# Antibody recognition of a bacteriocin transport accessory protein

The target is a bacteriocin transport accessory protein from Erysipelotrichales, possibly one domain of it: MRLRYKWLTVLLLALCCGCQAHRAKAEVKEVTIYDVAAMVEEKQSFVVVLTQSMCSSCKDFKTMLSTWEPSQDTILYVVKLEEAAQQEGIVKELFPDFYATPGIYYLKKGAVSDRFSASDYRSCTEAFTAWIKKHE

The starting antibody Fv, numbered sequentially along each chain: VH: QVQLQQSDAELVKPGASVKISCKASGYTSTLIFIHWVKQKPEQGLEWIGYIFLYFDYTKYNEKFKGKATLTADKSSSTAYMQLNSLTSEDSAVYFCKMHTYDYWGQGTTLTVSS VL: DIVMTQSQKFMSTSLGNRVSVTCKASQNGNDYFAWFQQKPGQSPKTLIYSTSNRASGVPDRFTGSGSGTDFTLTINNVQSEDLAEYFCQQRELNRLTFGGGTKLEIK

Predicted complex (target, then binder):
């Protein structure tokens, strides 16, 4: 009974896609650190990327993302940190272990649950895909 | 637990300014966002903006820029909304609300009358 | 900007009936959707948050559903105390947008 339901579901998805399979997409949403704070307050689960303009690893990661094909539709919330002192307080409040960009975090129900890092952000496609998939 | 207490109703003349308060209590976090919402008689709700209370960060609905100014006093956990250059179109009930949907203030009625 | 439309401005029903209040967003917001109840002279009260979660103290005869741009508040077994106006709200990047409201009358 369950196998027949799953089989019918696969069939319906194929028919809805016509001649083309659905290709998962990454959506990058630029947000402020204050938007992230509000998402934390309401206990959302999401992925955030803390970046800054003078960050070569951030540029390498953006280059990797430009050709990245996720396994499922994925939203990445990107924060461009300012050097203004007022933003440092809220960043420390939300991400107490943050010390360098890029800061790539998965939050689960408003709490930091995992962090992604790589030795080479330009070539981290497989590691990042696996990391995203772990939090689906 | 969380409560929002607003200041009393105001009766003011056109051209004046008014400052409405919203005191938050019963919370344990510094992540306190206070939204302000306008409701005219027999009409719907309009979002004015919010203030991130402990970080003094504001975001406004473009329609209310210049009309409303949002401020906060961290020591008393109180948010304020100042409305300037009052006209009869500003007569309404004004609510503060927590970013979470469970907590609304009781409302402050503003009457602008000549 | 997202526009929230409640096409039914007024609805009339009898005690014990089932009613559905609808709300349509002009575009898909990736943030939360909520329903509020407002009785005359009172502040709004949250009924439903995150599309389908009942707020504390809300009777189980209130249910929320929907996805994308189409959302519904269903009131089963309508009671006399359900005489109120019902508003939808969507939040996107902490901006709030409200529907125009639906007044429920009980015959």
């Amino acid at each position: 009974m369950r196998l027949r339901y799953k089989w019918l579901t696969v069939l319906l998805l194929a028919l809805c896609c016509g001649c083309q399979a659905h290709r998962a997409k990454a959506e990058v949403k630029e947000v402020t650190i204050y938007d992230v704070a509000a998402m934390v307050e309401e206990k959302q689960s999401f992925v955030v990327v803390l970046t800054q303009s003078m960050c070569s690893s951030c540029k390498d990661f953006k280059t990797m993302l430009s050709t990245w094909e996720p396994s499922q539709d994925t939203i990445l919330y990107v924060v461009k940190l300012e050097e203004a002192a007022q933003q440092e307080g809220i960043v420390k409040e939300l991400f107490p272990d943050f010390y360098a960009t890029p800061g790539i975090y998965y939050l689960k129900k408003g709490a930091v649950s995992d962090r992604f890092s790589a030795s080479d952000y330009r070539s981290c496609t497989e590691a990042f895909t696996a990391w995203i998939k772990k939090h689906e | 637990q969380v409560q929002l207490q607003q200041s009393d109703a105001e009766l003011v003349k056109p051209g004046a300014s008014v400052k409405i308060s919203c005191k938050a209590s019963g919370y344990t976090s510094t992540l306190i966002f206070i939204h302000w919402v306008k409701q005219k008689p027999e009409q719907g709700l309009e979002w004015i903006g919010y203030i991130f209370l402990y970080f003094d960060y504001t975001k406004y609905n473009e329609k209310f820029k210049g009309k409303a100014t949002l401020t906060a006093d961290k020591s008393s956990s109180t948010a304020y909304m100042q409305l300037n250059s009052l006209t009869s179109e500003d007569s309404a009930v004004y609510f503060c609300k927590m970013h979470t949907y469970d907590y609304w203030g009781q409302g402050t009625t503003l009457t602008v009358s000549s | 900007d997202i526009v929230m439309t409640q096409s039914q401005k007024f609805m009339s029903t009898s005690l014990g009936n089932r009613v559905s209040v609808t709300c349509k967003a002009s575009q898909n917001g990736n943030d939360y959707f909520a329903w509020f109840q407002q009785k005359p002279g009172q502040s709004p009260k949250t009924l439903i948050y995150s599309t389908s979660n009942r707020a504390s103290g809300v009777p189980d005869r209130f249910t929320g559903s929907g996805s994308g741009t189409d959302f519904t508040l269903t009131i089963n077994n309508v009671q006399s105390e359900d005489l109120a106006e019902y508003f939808c709200q969507q939040r996107e990047l902490n901006r709030l947008t409200f529907g125009g409201g639906t007044k429920l009358e009980i015959k």

Every structure and binding effect described here is a computational prediction, not a measurement.

## Round 1: heavy-chain p.Leu31Gly + p.Phe33Trp + p.Phe55Arg

Placed in the starting design, the first reference, these changes shift predicted binding sharply for the worse. Heavy-chain Leu31 originally rests against target Val40 and Leu94, Phe33 against Ala37 and Ala38, and Phe55 against Ile90. The variant has no reliable pose, plausibly because it disturbs so much nonpolar contact with the target's helices.

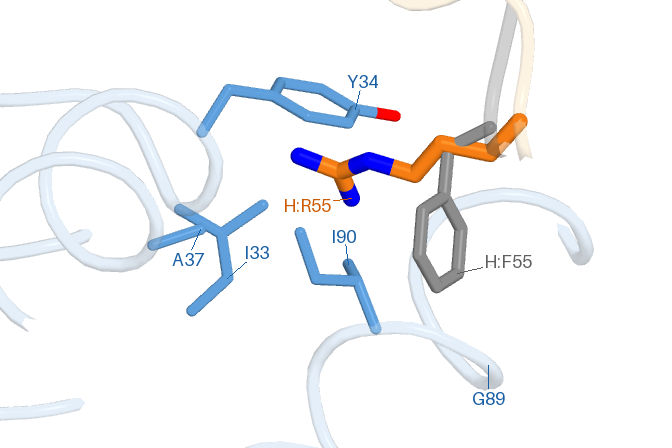
Heavy-chain p.Phe55Arg is overlaid on the reference pose near target Tyr34 and Ile90, with the old side chain gray, the new orange and target residues blue. Each close-up shows one of several predicted models, with close polar atoms joined by dashes; the text follows the consensus of the predictions, so the two can differ.

## Round 2: heavy-chain p.Tyr57Met + light-chain p.Asn30Glu + p.Asn94Val

With these changes installed, the antibody is predicted to be an inferior binder. In the reference, heavy-chain Tyr57 lies against target Tyr34, light-chain Asn94 hydrogen-bonds to target Asp35, and light-chain Asn30 has no lasting contact. Valine's side chain cannot supply that bond, though an uncertain pose leaves the cause open.

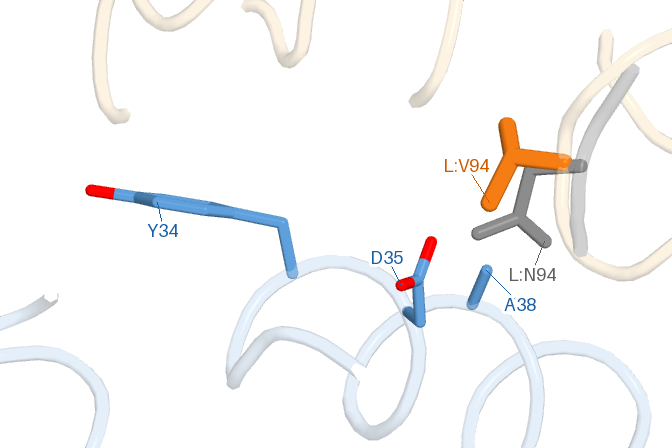
Light-chain p.Asn94Val appears with target Tyr34, Asp35 and Ala38.

## Round 3: heavy-chain p.Tyr50Phe + p.Tyr57Asp + light-chain p.Asn94Arg

Predicted binding after these changes is reduced. Heavy-chain Tyr50 only grazes target Asp35, while the other changes again replace partners of target Tyr34 and Asp35. No dependable pose emerges, but an aspartate may be unwelcome near this acidic surface.

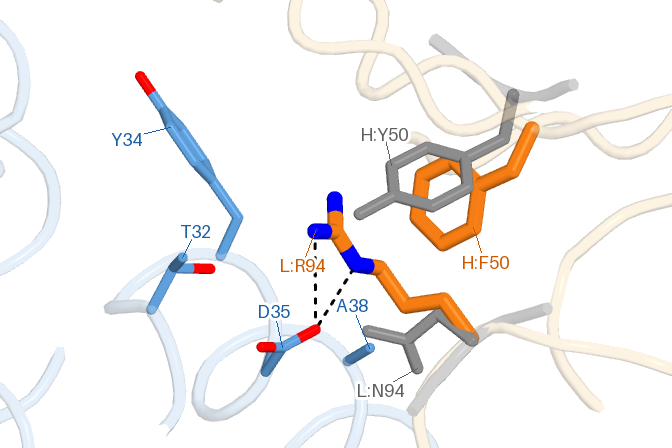
Light-chain p.Asn94Arg and heavy-chain p.Tyr50Phe appear with target Tyr34 and Asp35.

## Round 4: heavy-chain p.Phe52Trp + p.Tyr57His + light-chain p.Tyr32Gly

This variant's computed affinity is greatly diminished versus the reference. Heavy-chain Phe52 ordinarily nestles among target Tyr34, Ala37 and Ile90, and light-chain Tyr32 covers target Glu42 and Gln44. Tryptophan may crowd the first site while glycine bares the second, although the new pose is unresolved.

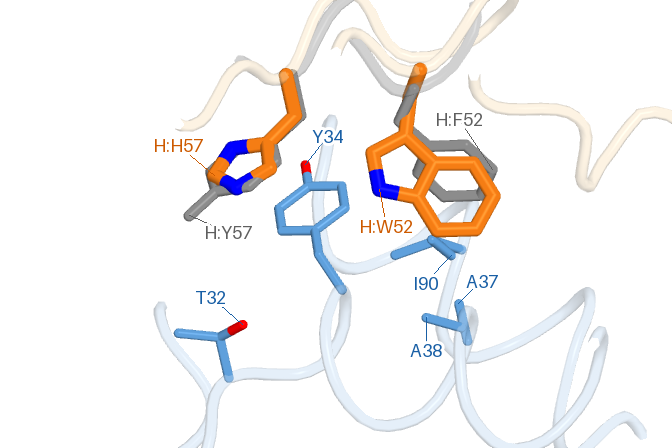
Heavy-chain p.Phe52Trp + p.Tyr57His appears with target Tyr34, Ala37 and Ile90.

## Round 5: light-chain p.Arg91Glu

Placed alone in the reference, p.Arg91Glu shifts modelled binding very unfavorably. Arg91, in CDR-L3, forms a salt bridge with target Glu42, whereas the variant cannot be placed with confidence. The charge reversal probably turns attraction into repulsion.

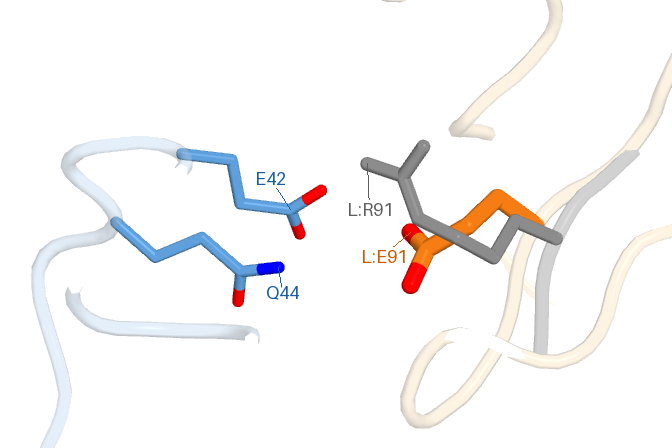
Light-chain p.Arg91Glu is overlaid on the reference pose beside target Glu42 and Gln44.

## Round 6: heavy-chain p.Phe55Leu + p.Met98Ala + light-chain p.Leu93Gly

With these changes, the antibody is expected to be a far inferior binder. Beforehand, heavy-chain Phe55 meets target Ile90, heavy-chain Met98 brushes target Glu41, and light-chain Leu93 skims target Val31 and Asp35. Shrinking them all may remove too much nonpolar surface, but no trustworthy pose confirms this.

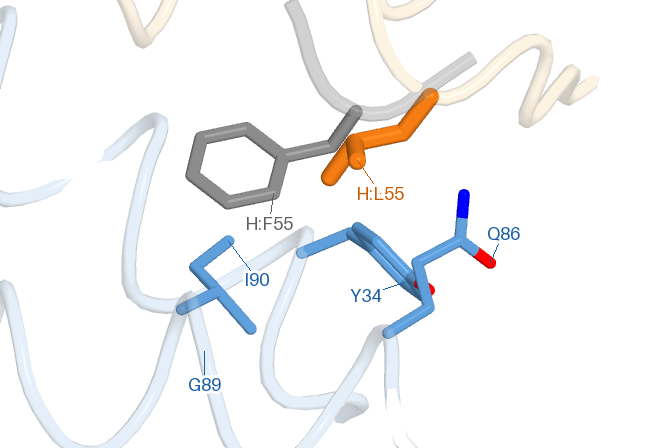
Heavy-chain p.Phe55Leu appears with target Tyr34, Gly89 and Ile90.

## Round 7: heavy-chain p.Phe55Tyr + p.Tyr57His + light-chain p.Glu92Asp

Predicted binding after these changes is improved, and the variant becomes the reference. In CDR-H2, Tyr55 keeps the contact with target Ile90, reaches Gly89 and hydrogen-bonds to Glu93, while His57 still meets target Tyr34. Light-chain position 92 remains without steady contact, but neighboring Leu93 settles against target Val31. Adding a hydroxyl while keeping the ring plausibly helps, though that change is not isolated.

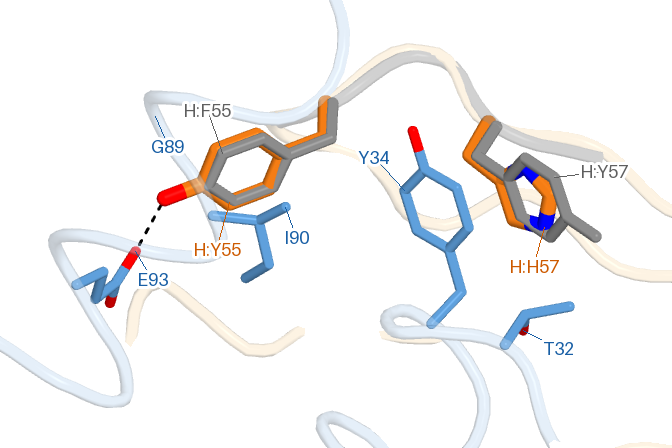
Heavy-chain p.Phe55Tyr + p.Tyr57His appears with target Tyr34, Ile90 and Glu93.

## Round 8: heavy-chain p.Phe33Ser

Computed affinity with p.Phe33Ser is improved over the reference, and the change is carried forward. Serine, in CDR-H1, gives up the ring's contacts with target Ala37 and Ala38 and finds no steady partner. Heavy-chain Leu31 trades target Val40 for Ile90 and Glu93, and heavy-chain Tyr55 gains target Tyr34. Heavy-chain Phe52 and His99 lose target Ile90 and Glu41, respectively. Removing bulk may let the surrounding loops seat better.

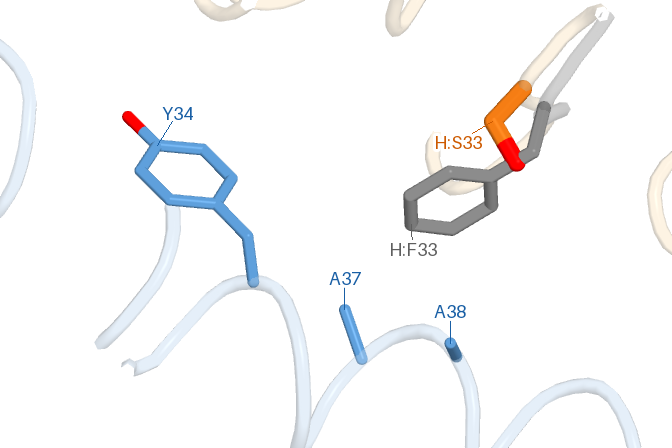
Heavy-chain p.Phe33Ser appears with target Tyr34, Ala37 and Ala38.

## Round 9: heavy-chain p.Asp56Gly + p.His99Gln + light-chain p.Arg91Lys

Placed in the reference, these changes shift predicted binding favorably, and all are kept. Heavy-chain Gln99 gives up histidine's packing and hydrogen bonding around target Ala38 and Glu42, only brushing Glu41 and Glu42. Light-chain Lys91 preserves the Glu42 salt bridge.

Heavy-chain Ser33 now hydrogen-bonds to target Glu41 through backbone and side chain. Heavy-chain Leu31 returns to target Val40, leaving Ile90 and Leu94, and heavy-chain Tyr55 loses target Gly89. Heavy-chain position 56 has no steady contact either way, but shedding its charge may suit the acidic site. No single change can be credited.

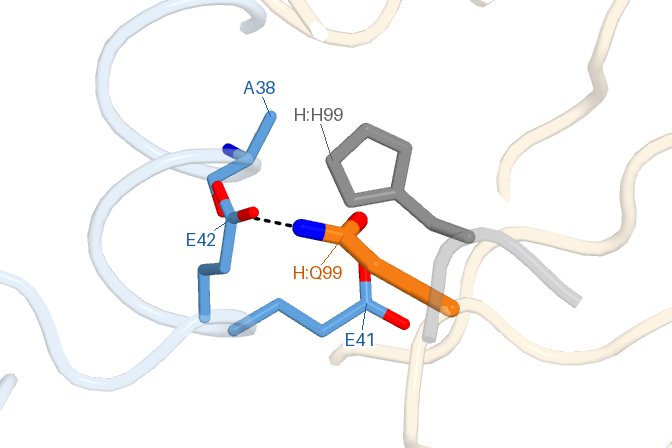
Heavy-chain p.His99Gln appears with target Ala38, Glu41 and Glu42.

## Round 10: heavy-chain p.Leu31Tyr + light-chain p.Phe33Val + p.Asn94Thr

With these changes installed, the antibody is predicted to be a much poorer binder. In the reference, heavy-chain Leu31 touches target Val40, light-chain Asn94 now rests on target Ala38, and light-chain Phe33 has no lasting target contact. The variant's pose is uncertain, but bulky tyrosine or branched threonine may fit poorly against the helix.

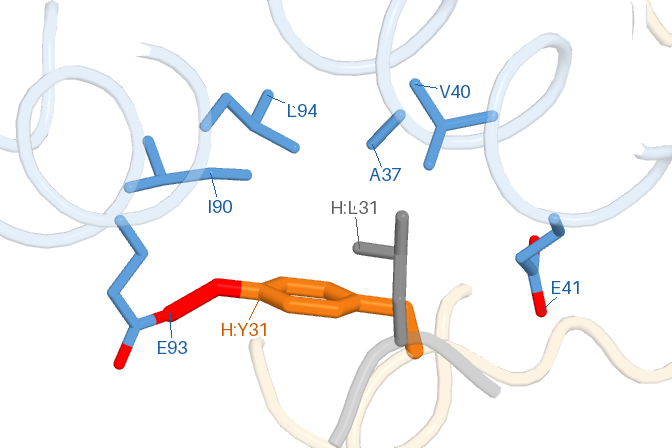
Heavy-chain p.Leu31Tyr appears with target Val40, Ile90 and Leu94.

## Round 11: light-chain p.Leu93Ala

Modelled binding after p.Leu93Ala is reduced. Leucine lies against target Val31 and Asp35, whereas alanine scarcely reaches Asp35. The pose shifts: heavy-chain Ser33 loses its bonds to target Glu41, and heavy-chain Tyr55 its packing against target Glu93. Heavy-chain Ser29 picks up Glu41 and heavy-chain Leu31 gains target Leu94, apparently without compensating. The light-chain leucine seems to brace the whole interface.

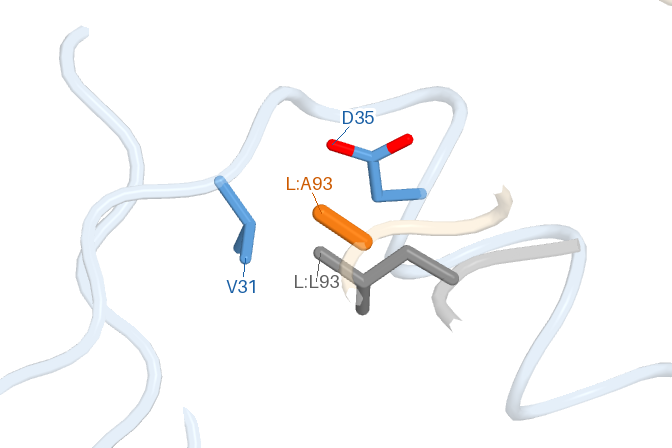
Light-chain p.Leu93Ala appears with target Val31 and Asp35.

## Round 12: heavy-chain p.Leu31Tyr + p.Asp102His + light-chain p.Asn94Thr

This variant's predicted affinity is greatly diminished versus the reference. Heavy-chain Asp102 has no steady target contact, but the partners of target Val40 and Ala38 are replaced as in round 10, again with no reliable pose. Suspicion falls on the shared changes without separating them.

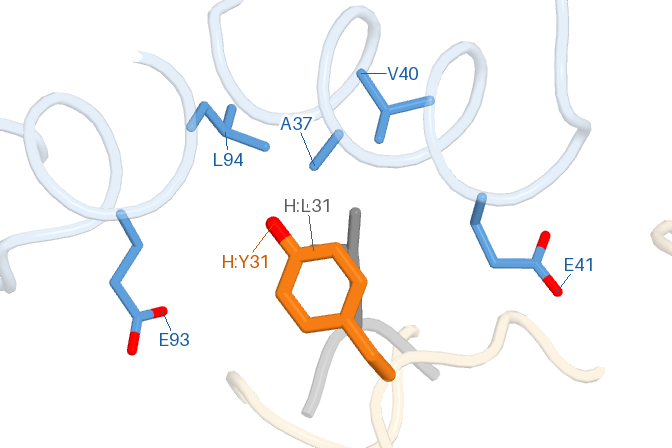
Heavy-chain p.Leu31Tyr appears with target Val40, Glu41 and Leu94.

## Round 13: heavy-chain p.Thr30Ala + p.Ser33Phe + p.Tyr55Phe

Introduced into the reference, these changes shift computed binding strongly downward. The hydrogen bonds from heavy-chain Thr30 and Tyr55 to target Glu93 vanish, as do those from heavy-chain Ser33 to target Glu41. Phe33 covers target Ala37 and Ala38 again, while Phe55 keeps target Ile90 and makes a backbone hydrogen bond with Gln86. Although heavy-chain Gln99 now bonds to Glu41, the result suggests that the lost hydroxyls matter collectively.

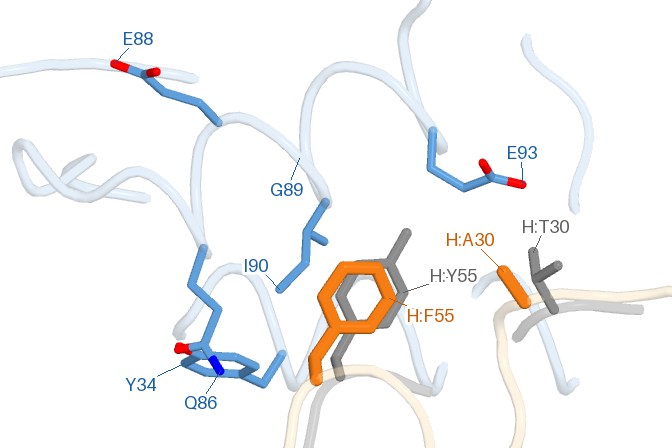
Heavy-chain p.Tyr55Phe + p.Thr30Ala appears with target Gln86, Ile90 and Glu93.

## Round 14: heavy-chain p.Ser33Arg + p.Tyr55Phe + p.His57Gln

With these changes, the antibody is expected to be an inferior binder. Arg33 keeps the backbone bond to target Glu41 and forms salt bridges with Glu41 and Glu42, and Gln57 still meets target Tyr34. However, Phe55 lacks the hydrogen bond to target Glu93, the pose moves, and light-chain Leu93 leaves target Val31. Added charge pairing apparently cannot offset the altered fit.

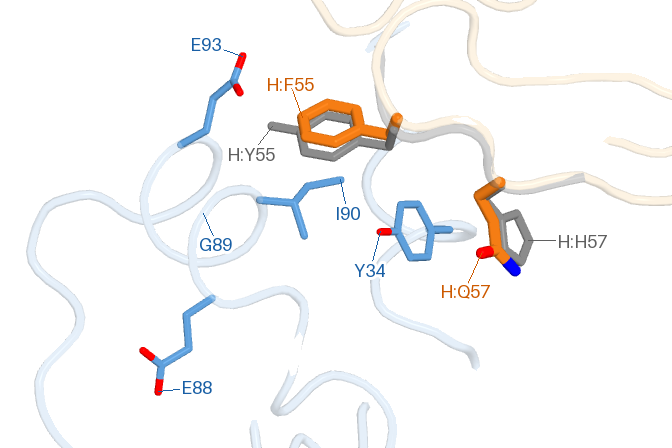
Heavy-chain p.Tyr55Phe + p.His57Gln appears with target Tyr34, Ile90 and Glu93.

## Round 15: heavy-chain p.Leu31Gln + p.His57Lys + p.Lys59Asn

Predicted binding after these changes is sharply reduced. Gln31 keeps target Val40, adds Glu41 and Leu94, and hydrogen-bonds to Glu93, while Lys57 retains target Tyr34. Asn59, however, loses lysine's salt bridge to target Asp35 and has no steady contact. That loss is a plausible cause, though it is not tested alone.

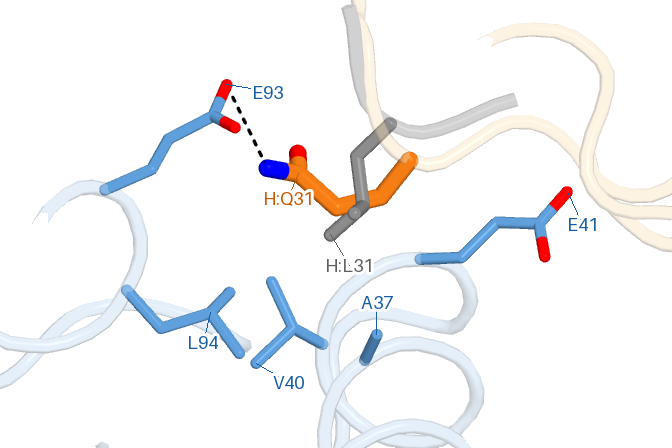
Heavy-chain p.Leu31Gln appears with target Val40, Glu41, Glu93 and Leu94.

## The final design and what the target favors

The best design is the reference from round 9, predicted to bind far better than the start and with a confidently modelled interface. It carries heavy-chain p.Phe33Ser + p.Phe55Tyr + p.Asp56Gly + p.Tyr57His + p.His99Gln and light-chain p.Arg91Lys + p.Glu92Asp.

Its sequence: VH: QVQLQQSDAELVKPGASVKISCKASGYTSTLISIHWVKQKPEQGLEWIGYIFLYYGHTKYNEKFKGKATLTADKSSSTAYMQLNSLTSEDSAVYFCKMQTYDYWGQGTTLTVSS VL: DIVMTQSQKFMSTSLGNRVSVTCKASQNGNDYFAWFQQKPGQSPKTLIYSTSNRASGVPDRFTGSGSGTDFTLTINNVQSEDLAEYFCQQKDLNRLTFGGGTKLEIK

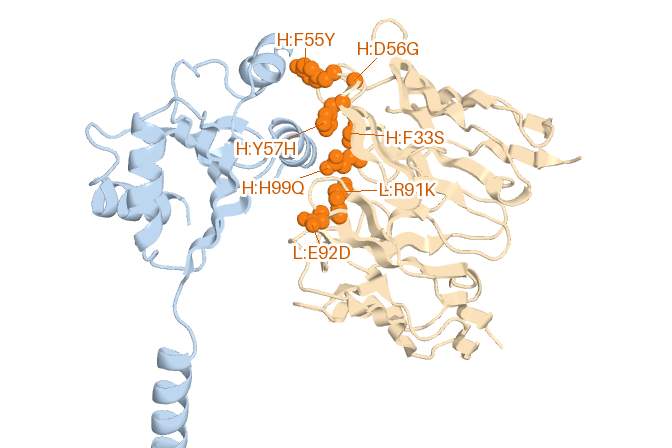
The final complex shows the target in pale blue, the antibody in pale orange and side chains that differ from the start as orange spheres.

The predictions favor well-placed partners for the acidic residues on the target's helices. These are positive charges at light-chain 91 for Glu42 and heavy-chain 59 for Asp35, a small serine at heavy-chain 33 for Glu41, and hydroxyls at heavy-chain 30 and 55 for Glu93. They also favor rings at heavy-chain 52, 55 and 57 around target Tyr34, and leucines at heavy-chain 31 and light-chain 93 against target Val40 and Val31. Light-chain Tyr32 and Asn94 complete the surface over target Glu42 and Ala38.

Single changes argue against an acid at light-chain 91, a shortened side chain at light-chain 93 and phenylalanine at heavy-chain 33. Combined changes suggest, less firmly, avoiding the loss of the hydroxyls or heavy-chain Lys59 and the replacement of heavy-chain Leu31 or light-chain Asn94, even where new contacts appear in exchange.